Swapping side chains at an antibody interface, one question at a time

The target is the fatty acid kinase subunit A-like middle domain-containing protein from unclassified Candidatus Omnitrophota: MITKYALEFILHSKDSSPEIIKNSLAEFGNGLVVSLDSTQKENCNYRVSMITEDPTLVFDLCSQLGRIRSVKVQEAVV

The starting binder is an antibody Fv, heavy chain then light, each numbered sequentially: VH: QVQLQQSGPELVRPGVSVKISCKGSGYTFTKSYMHWVKQSHAKSLEWIGVFLIRFNLINYNQKFKGRATMTVDKSSSTAYMELARLTSEDSAIYYCARFERRLGETYRLAYWGQGTSVTVSS VL: DIVLTQSPASLAVSLGQRATISCRASESVQLSWFIFMNWFQQKPGQPPKLLISAASRLASGVPARFIGSGSGTDFSLNIHPVEEDDTAMYFCQQSVYAPATFGGGTKLEIK

Structure prediction before any mutation:
Amino acid sequence: MITKYALEFILHSKDSSPEIIKNSLAEFGNGLVVSLDSTQKENCNYRVSMITEDPTLVFDLCSQLGRIRSVKVQEAVV
Amino acid sequence: QVQLQQSGPELVRPGVSVKISCKGSGYTFTKSYMHWVKQSHAKSLEWIGVFLIRFNLINYNQKFKGRATMTVDKSSSTAYMELARLTSEDSAIYYCARFERRLGETYRLAYWGQGTSVTVSS
Amino acid sequence: DIVLTQSPASLAVSLGQRATISCRASESVQLSWFIFMNWFQQKPGQPPKLLISAASRLASGVPARFIGSGSGTDFSLNIHPVEEDDTAMYFCQQSVYAPATFGGGTKLEIK
């Protein structure tokens, strides 16, 4: 039985797109959703959500793409 | 066994470029990230950048952007870092490094090349 | 850029005693409960070697006498008991935001 985490955060990235973010994160979890964060005034803010076994893998990659904010992590009940 | 083998020492004059190679073996080169790190004679370590080889994306430290150029040759599993317009302040040891995380592991081994000494003399 | 300030710059410790090295970050290197502070050991003529990740997690093959701790912006590496083989430079390193940055290093000598 492997612990999984429900992970949600904002990624601010000037040189990215939903497709780049999705392709980068695809192997690190399930239920990956990437959308433009309409609550922000800049077009460079992406809302990312997914289920992952290791949030630090996601953070390590995303730190190369931009700045991570508004992190929400919960242990997922399986 | 993961190995990173770098090219040999360079002694160059100011104003020229140097291109350092880093050949990876013992892993899937195209599914990895290659970092480059400078260590000056003051022993300070500076991150030059990373080539996200899997995604064909490069992130440079702004301090080196415009002078450093990172490339890869996938067919030979070799990464390159070229530094242009060298000055005496560029005299340092340059490392390639691979940091790897695997899904399901809580930490990972860092793999470093042996280092390439670059000496810029007038 | 996140600035990492190590102290002391050097220390000499008697065999069998405790060495303490601190590292302070200019901003948090922690996202939620996940910490992105690493420690490296570097012996002369060798590349850096990872000792500790995530502030306190020992890398493979590293003896338990290396103890990392801390959170947020304040971190330490303790070595107890200090052995002859521990003579080296020690660096902290953050990996939470690019560019990755390193502390200035601490030289440990066995007196």

Nothing here was measured in a lab: the structures and the effects on binding are all computed predictions.

1. Problem: Say we engineer light p.Phe34Tyr + p.Phe36Ile into CDR-L1. Predicted gain, loss, or no real change in binding?
Solution: A large predicted loss, so the starting design stays the reference. There, light Phe34 nestles against the target's Pro55, Thr56, Phe59 and Val73, and light Phe36 against Phe59. The mutant's model never settles into a trustworthy pose, so its new contacts can't be read. Tyr brings a polar hydroxyl into a greasy spot and Ile removes an aromatic ring; either might hurt, and the pair can't be split.

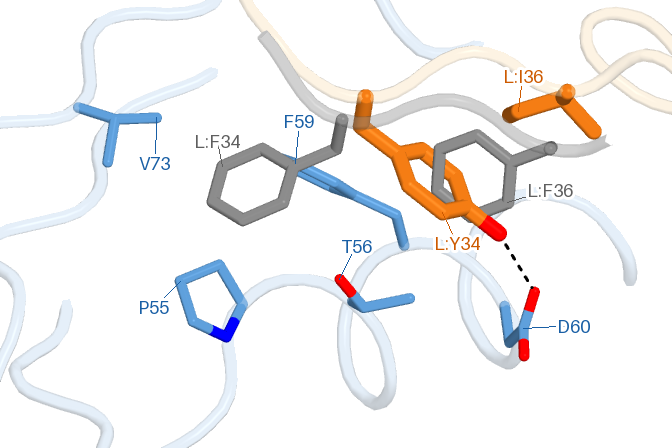
Light p.Phe34Tyr + p.Phe36Ile, old side chains in gray and new in orange, near target residues Pro55, Thr56, Phe59, Asp60 and Val73 in blue. Throughout, dashed lines are the polar contacts of just the one model drawn; a bond that most other predictions lack is treated as absent in the text.

2. Problem: Would the binder be expected to bind better or worse after light p.Phe36Met, in CDR-L1?
Solution: Neither; the prediction is about the same, and the reference stands. Light Phe36 rests on the target's Phe59. Met36 keeps that contact and adds Thr56 and Asp60. Elsewhere, modelled salt bridges from heavy Arg54 to Glu27 and from light Glu27 to Arg67 disappear, while several heavy-chain side chains pick up greasy contacts. Met is also large and hydrophobic, which probably explains why it can stand in for Phe.

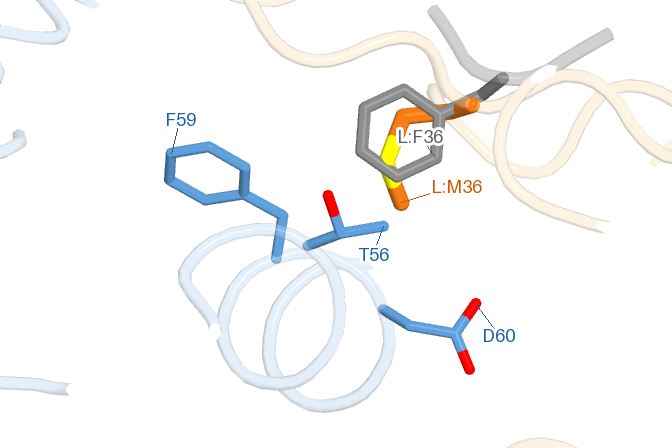
Light p.Phe36Met beside target residues Thr56, Phe59 and Asp60.

3. Problem: Would light p.Phe34Met, in CDR-L1, strengthen how the binder is predicted to grip the target?
Solution: No, predicted binding stays roughly where it was, and the reference is unchanged. Met34 still covers the target's Pro55, Thr56 and Phe59, but gives up Val73. Light Trp33 newly touches Pro55, while light Tyr97 loses its hold on Ile68. One hydrophobic side chain replaces another of similar bulk, a likely reason for the small effect.

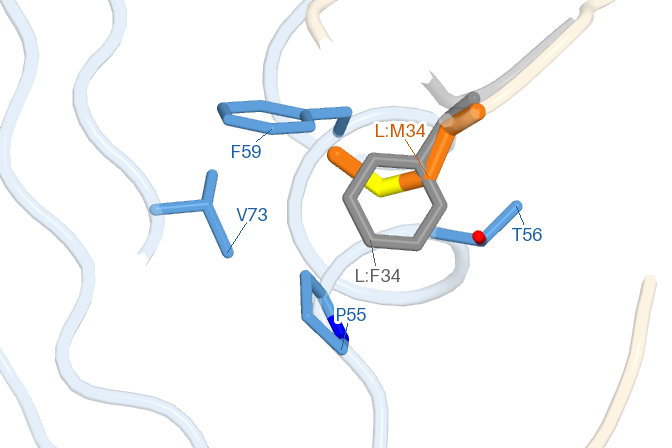
Light p.Phe34Met beside target residues Pro55, Thr56, Phe59 and Val73.

4. Problem: Say we engineer light p.Val96Thr into CDR-L3. Predicted gain, loss, or no real change?
Solution: A predicted loss, so the reference stays. Yet Val96 only grazes the target's Ser63, and Thr96 does the same. The model also drops hydrogen bonds from heavy Arg101 to Thr56 and from light Tyr97 to the backbone of Ile68, but the previous mutant lost those too without a predicted penalty. The contacts don't really explain this result.

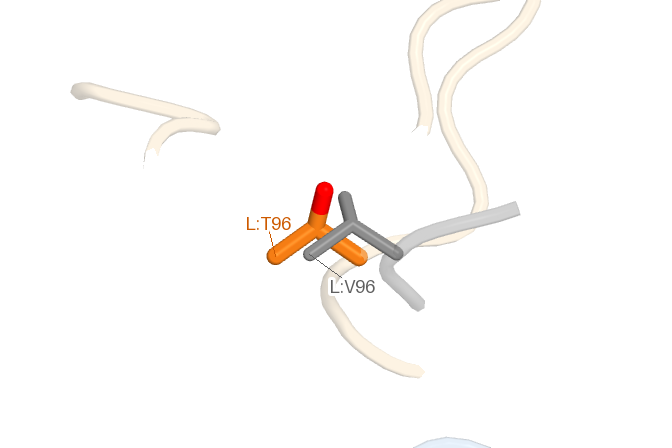
Light p.Val96Thr, with no target residue close enough to be drawn.

5. Problem: Would the binder be expected to bind better or worse after light p.Tyr97Glu, in CDR-L3?
Solution: Better, by prediction, and this mutant becomes the new reference. Tyr97 lies against the target's Arg67 and Ile68, and its side chain hydrogen-bonds to the backbone of Ile68. Glu97 gives up Ile68 but stays against Arg67. Nearby, the backbone of light Ser95 gains a hydrogen bond to Ser63, while heavy Arg108 loses its salt bridge with Asp60. A negative charge beside a positive Arg is the likely benefit.

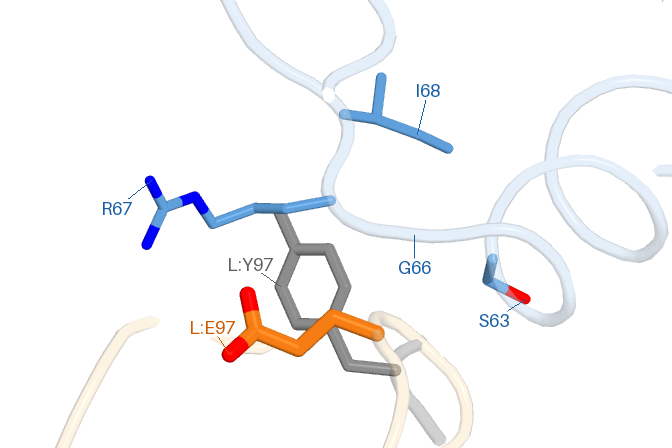
Light p.Tyr97Glu near target residues Ser63, Gly66, Arg67 and Ile68.

6. Problem: Would heavy p.Arg101His, in CDR-H3, strengthen the predicted grip on the target?
Solution: No, it is predicted to leave binding about the same, so the reference, now carrying light Glu97, stays. Heavy Arg101 makes a salt bridge with the target's Asp54, a hydrogen bond to Thr56 and a contact with Leu57. His101 keeps only packing, against Thr56 and Leu57. Some light-chain contacts around Ser63 and Arg67 also vanish. Arg's full charge seems not to be essential here, at least in the model.

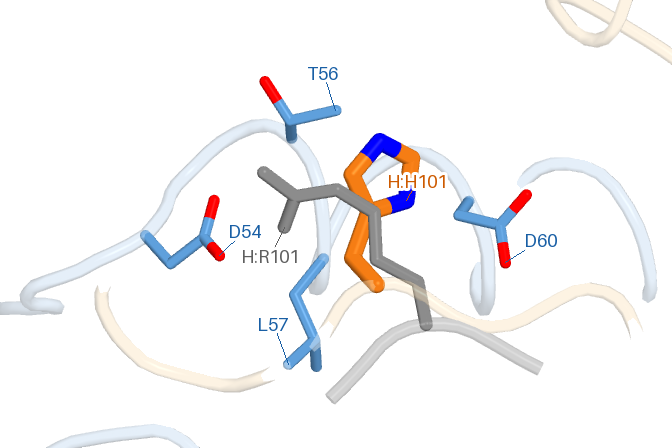
Heavy p.Arg101His near target residues Asp54, Thr56, Leu57 and Asp60.

7. Problem: Say we engineer heavy p.Thr106Ser into CDR-H3. Predicted gain, loss, or no real change?
Solution: No real change is predicted, and the reference remains. Neither Thr106 nor Ser106 holds a steady contact with the target. Both are small and polar, differing by one methyl group, so a quiet result is what one would expect.

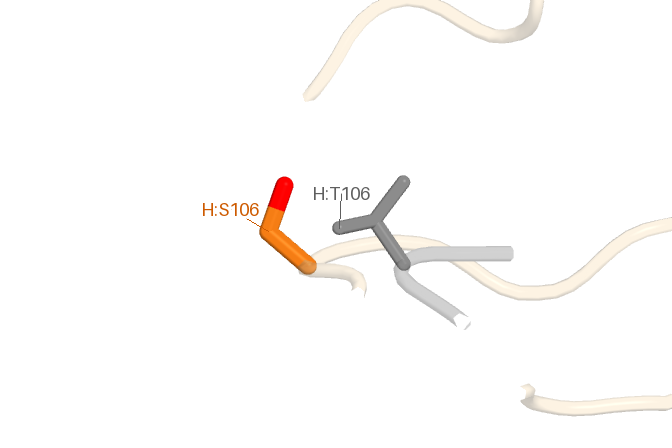
Heavy p.Thr106Ser, with no target residue close enough to be drawn.

8. Problem: Would the binder be expected to bind better or worse after heavy p.Arg101Asn (CDR-H3) + light p.Ala98Asp (CDR-L3)?
Solution: Much worse, by prediction, so the reference holds. In it, heavy Arg101 reaches the target's Asp54, Thr56 and Leu57, while light Ala98 shares a backbone-to-backbone hydrogen bond with Ser63. The mutant has no dependable modelled pose, so its contacts can't be compared. Asn is shorter than Arg and uncharged, and Asp adds a charge where Ala had none; which matters more is unresolved.

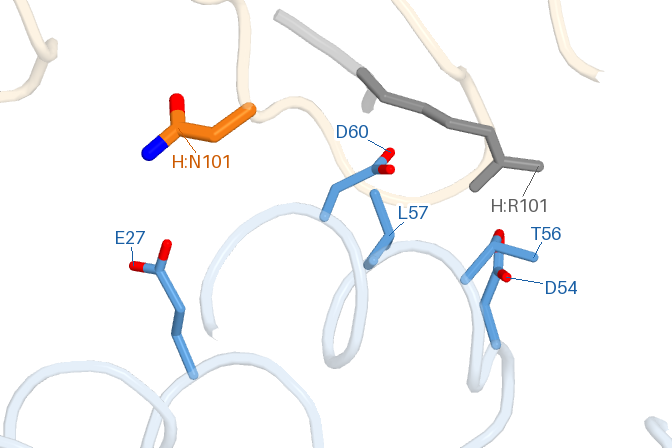
Heavy p.Arg101Asn, laid onto the earlier design's pose, near target residues Glu27, Asp54, Thr56, Leu57 and Asp60.

9. Problem: Would light p.Trp33Gln (CDR-L1) + p.Arg57Asn (CDR-L2) strengthen the predicted grip?
Solution: No, predicted binding stays roughly level, and the reference is kept. Light Trp33 leans on the target's Val73, a contact Gln33 doesn't steadily replace. Light residue 57 has no steady target contact as Arg or as Asn. With so little at stake in either place, a small combined effect is plausible.

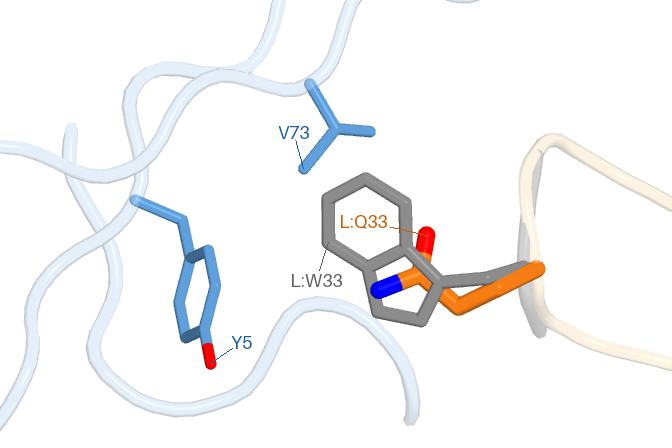
Light p.Trp33Gln near target residues Tyr5 and Val73.

10. Problem: Say we engineer light p.Trp33Gln into CDR-L1 on its own. Predicted gain, loss, or no real change?
Solution: No real change, according to the prediction; the reference stays. Trp33's contact with the target's Val73 gives way to a faint brush of Gln33 against Tyr5 and Val73. Trp is much larger and greasier, but in this reference it seems to contribute little that the model misses.

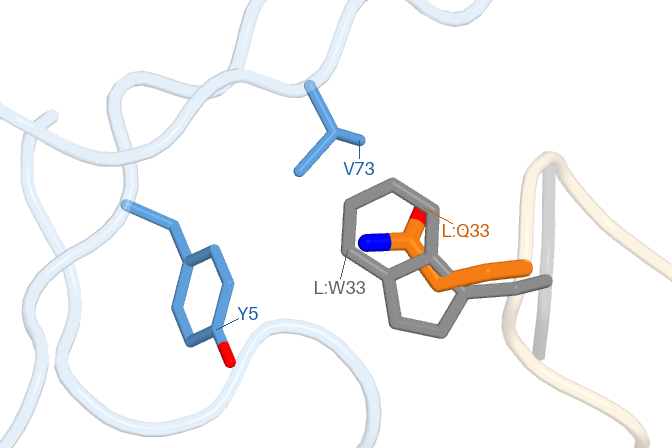
Light p.Trp33Gln on its own, near target residues Tyr5 and Val73.

11. Problem: Would the binder be expected to bind better or worse after heavy p.Arg101His (CDR-H3) + light p.Phe34Ile (CDR-L1)?
Solution: Better, by prediction, and the double mutant becomes the new reference. Heavy His101 keeps Arg101's contact with the target's Leu57 but not its polar links to Asp54 and Thr56. Light Ile34 covers Pro55, Thr56 and Phe59, just as Phe34 did. New hydrogen bonding from heavy His35 to Gln64 and a salt bridge from light Glu27 to Arg69 appear. Since the His swap alone was predicted neutral, Ile34 may drive the gain, or the two may work together.

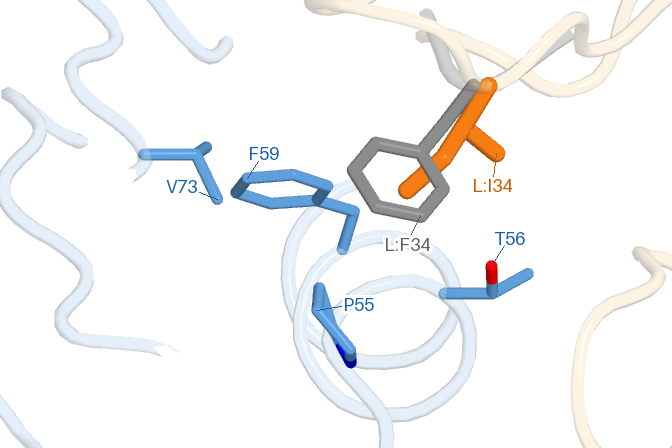
Light p.Phe34Ile near target residues Pro55, Thr56, Phe59 and Val73.

12. Problem: Would heavy p.Tyr33Trp (CDR-H1) + light p.Trp33Glu (CDR-L1) strengthen the predicted grip?
Solution: No, it is predicted to weaken it, so the reference, with heavy His101 and light Ile34, stays. Heavy Tyr33 sits on the target's Leu61 and Gln64; Trp33 covers Leu57, Asp60 and Leu61 instead. Light Trp33 touches Tyr5, Pro55 and Val73, whereas Glu33 has no steady partner. Putting a charge in place of a greasy aromatic is a plausible cause, but this pair alone can't prove it.

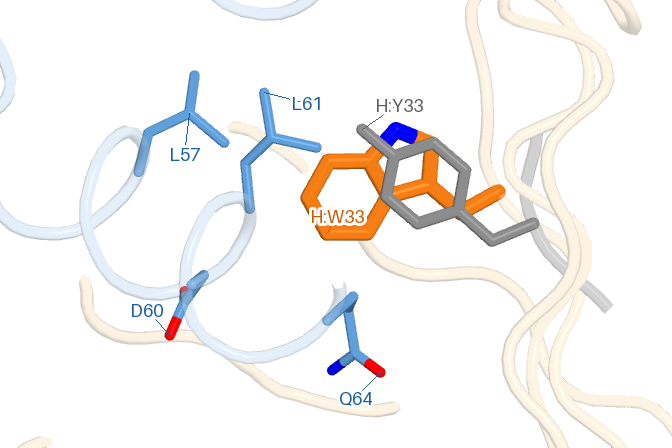
Heavy p.Tyr33Trp near target residues Leu57, Asp60, Leu61 and Gln64.

13. Problem: Say we engineer heavy p.Leu52Ile (CDR-H2) + light p.Ile34Phe (CDR-L1). Predicted gain, loss, or no real change?
Solution: A large predicted loss; the reference holds. Heavy Ile52 keeps Leu52's contact with the target's Gln64 but loses Leu65. Light Phe34 retains Pro55, Thr56 and Phe59 and even adds Val73. Elsewhere, heavy His35 loses its hydrogen bond to Gln64, and light Glu27 its salt bridge with Arg69. Those losses may outweigh the extra greasy contact, though the two swaps can't be separated here.

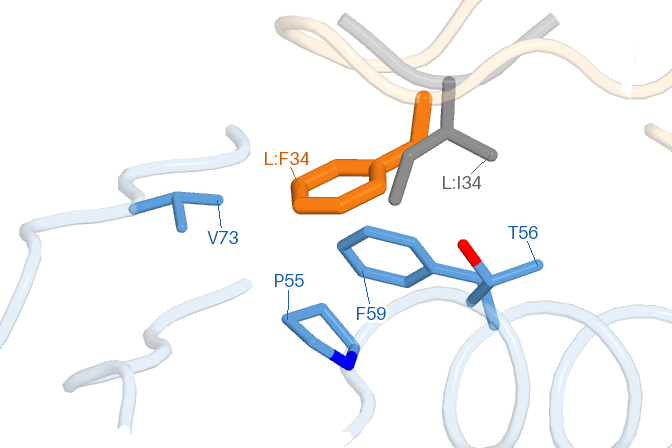
Light p.Ile34Phe near target residues Pro55, Thr56, Phe59 and Val73.

14. Problem: Would the binder be expected to bind better or worse after light p.Ser32Ala + p.Ile34Phe, both in CDR-L1?
Solution: Worse, by prediction, so the reference stays. Light Ser32 just reaches the target's Val73, and Ala32 sits on it more firmly. Phe34 keeps Pro55 and gains Tyr5 and Val73, but leaves Thr56 and Phe59. On the heavy chain, the His35 hydrogen bond to Gln64 and the Lys65 salt bridge with Asp15 are gone. Phe's larger ring may fit less well here than Ile, but neither swap is isolated.

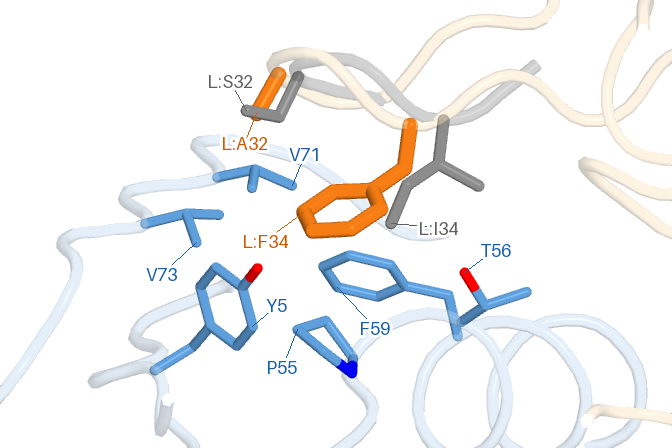
Light p.Ser32Ala + p.Ile34Phe near target residues Tyr5, Pro55, Thr56, Phe59, Val71 and Val73.

15. Problem: Would light p.Trp33Gln, in CDR-L1, strengthen the predicted grip of the current reference?
Solution: No, it is predicted to weaken it greatly, and the reference is kept. Here light Trp33 lies against the target's Tyr5, Pro55 and Val73, a broader contact than in the earlier reference, where the same swap looked neutral. Gln33 merely grazes Val73, and the whole binder shifts in the model. Polar Gln probably can't replace a large aromatic that now has more to hold.

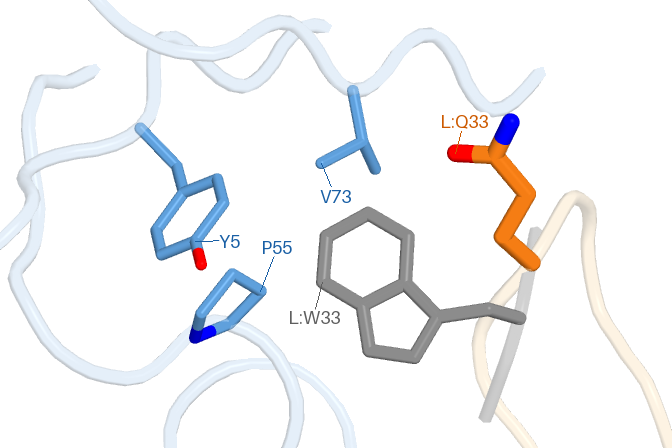
Light p.Trp33Gln near target residues Tyr5, Pro55 and Val73.

16. Problem: Say we engineer heavy p.Glu105Ser (CDR-H3) + light p.Ala98Leu (CDR-L3). Predicted gain, loss, or no real change?
Solution: A large predicted loss, leaving the reference in place. Heavy residue 105 has only a marginal contact either way, with the target's Thr56 as Glu and with Asp54 as Ser. Light Ala98 makes backbone-to-backbone hydrogen bonds with Ser63 and Gly66; Leu98 loses them and lies on Gln64, and the modelled pose moves. Leu's extra bulk may be crowding this spot, though the pair was not split.

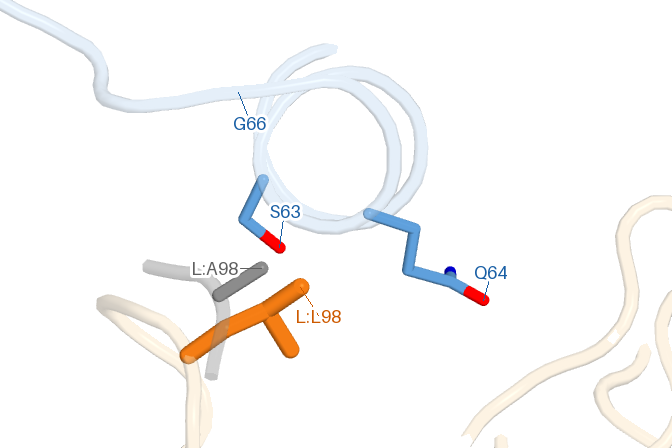
Light p.Ala98Leu near target residues Ser63, Gln64 and Gly66.

17. Problem: Would the binder be expected to bind better or worse after heavy p.Leu52Ile alone, in CDR-H2?
Solution: Worse, by prediction; the reference stays. Ile52 still meets the target's Gln64 but no longer Leu65, and heavy His35 loses its hydrogen bond to Gln64. Leu and Ile match in size and greasiness, so their different shapes are the likely reason. The paired mutant with light Phe34 was predicted to fall further, which hints that returning to Phe34 adds harm.

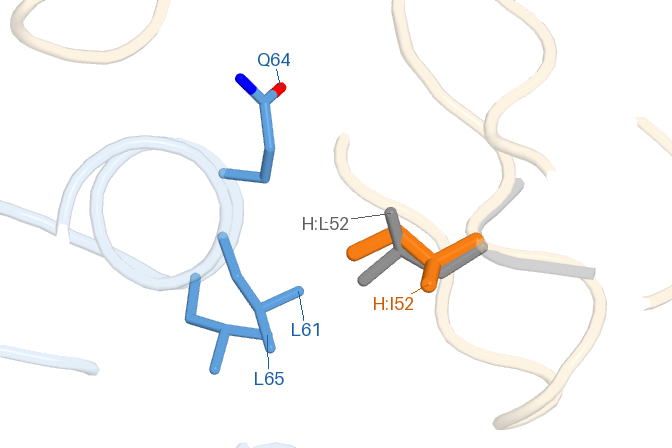
Heavy p.Leu52Ile near target residues Leu61, Gln64 and Leu65.

18. Problem: Would heavy p.Tyr33Trp alone, in CDR-H1, strengthen the predicted grip?
Solution: No, predicted binding stays about level, and the reference is retained. Trp33 keeps the target's Leu61 and trades Gln64 for Asp60. Heavy Val50 and Asn59 take up Gln64, while contacts from heavy His35, Leu52 and Leu57 are lost. One large aromatic for another may explain the balance. It also suggests that light Trp33Glu caused most of the predicted harm in the earlier pair.

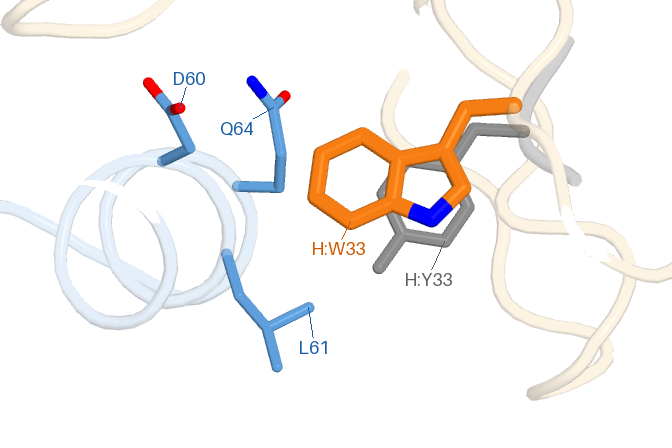
Heavy p.Tyr33Trp near target residues Asp60, Leu61 and Gln64.

The overall best is therefore the reference carrying heavy p.Arg101His, light p.Phe34Ile and light p.Tyr97Glu, predicted to bind far better than the starting design: VH: QVQLQQSGPELVRPGVSVKISCKGSGYTFTKSYMHWVKQSHAKSLEWIGVFLIRFNLINYNQKFKGRATMTVDKSSSTAYMELARLTSEDSAIYYCARFEHRLGETYRLAYWGQGTSVTVSS VL: DIVLTQSPASLAVSLGQRATISCRASESVQLSWIIFMNWFQQKPGQPPKLLISAASRLASGVPARFIGSGSGTDFSLNIHPVEEDDTAMYFCQQSVEAPATFGGGTKLEIK

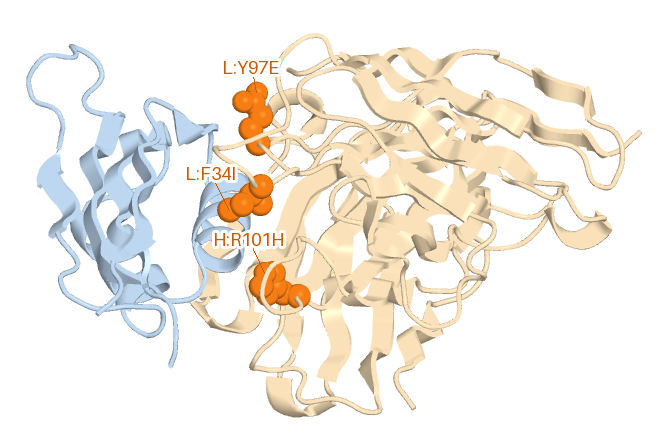
The whole final complex, target in pale blue and binder in pale orange, with the side chains that differ from the start as orange spheres.

What does this target want from a binder? On the light chain, the predictions favor an acidic side chain at position 97, facing Arg67 and Arg69. They favor a greasy CDR-L1: Ile at 34, though its benefit was seen only alongside heavy His101, and Phe or Met at 36. Trp at 33 matters most in the final setting, against Tyr5, Pro55 and Val73; Gln was tolerated only earlier. Val at 96 is preferred to Thr, for reasons the contacts don't show. Small Ala at 98 looks safest, since both replacements came in pairs with large predicted losses.

On the heavy chain, the predictions favor Leu over Ile at 52, against Gln64 and Leu65, and a large aromatic at 33, where Tyr and Trp look equivalent. Position 101 accepts Arg or His; Asn appeared only in a failing pair. The final model also shows Phe55 on Ser24 and Leu61, Arg54 paired with Glu27 and Lys65 with Asp15, but no swap tested them.

What to avoid, on these predictions, is polar or charged replacement of light Trp33 in the final design, and added bulk or charge at light 98, with the doubt that paired swaps leave.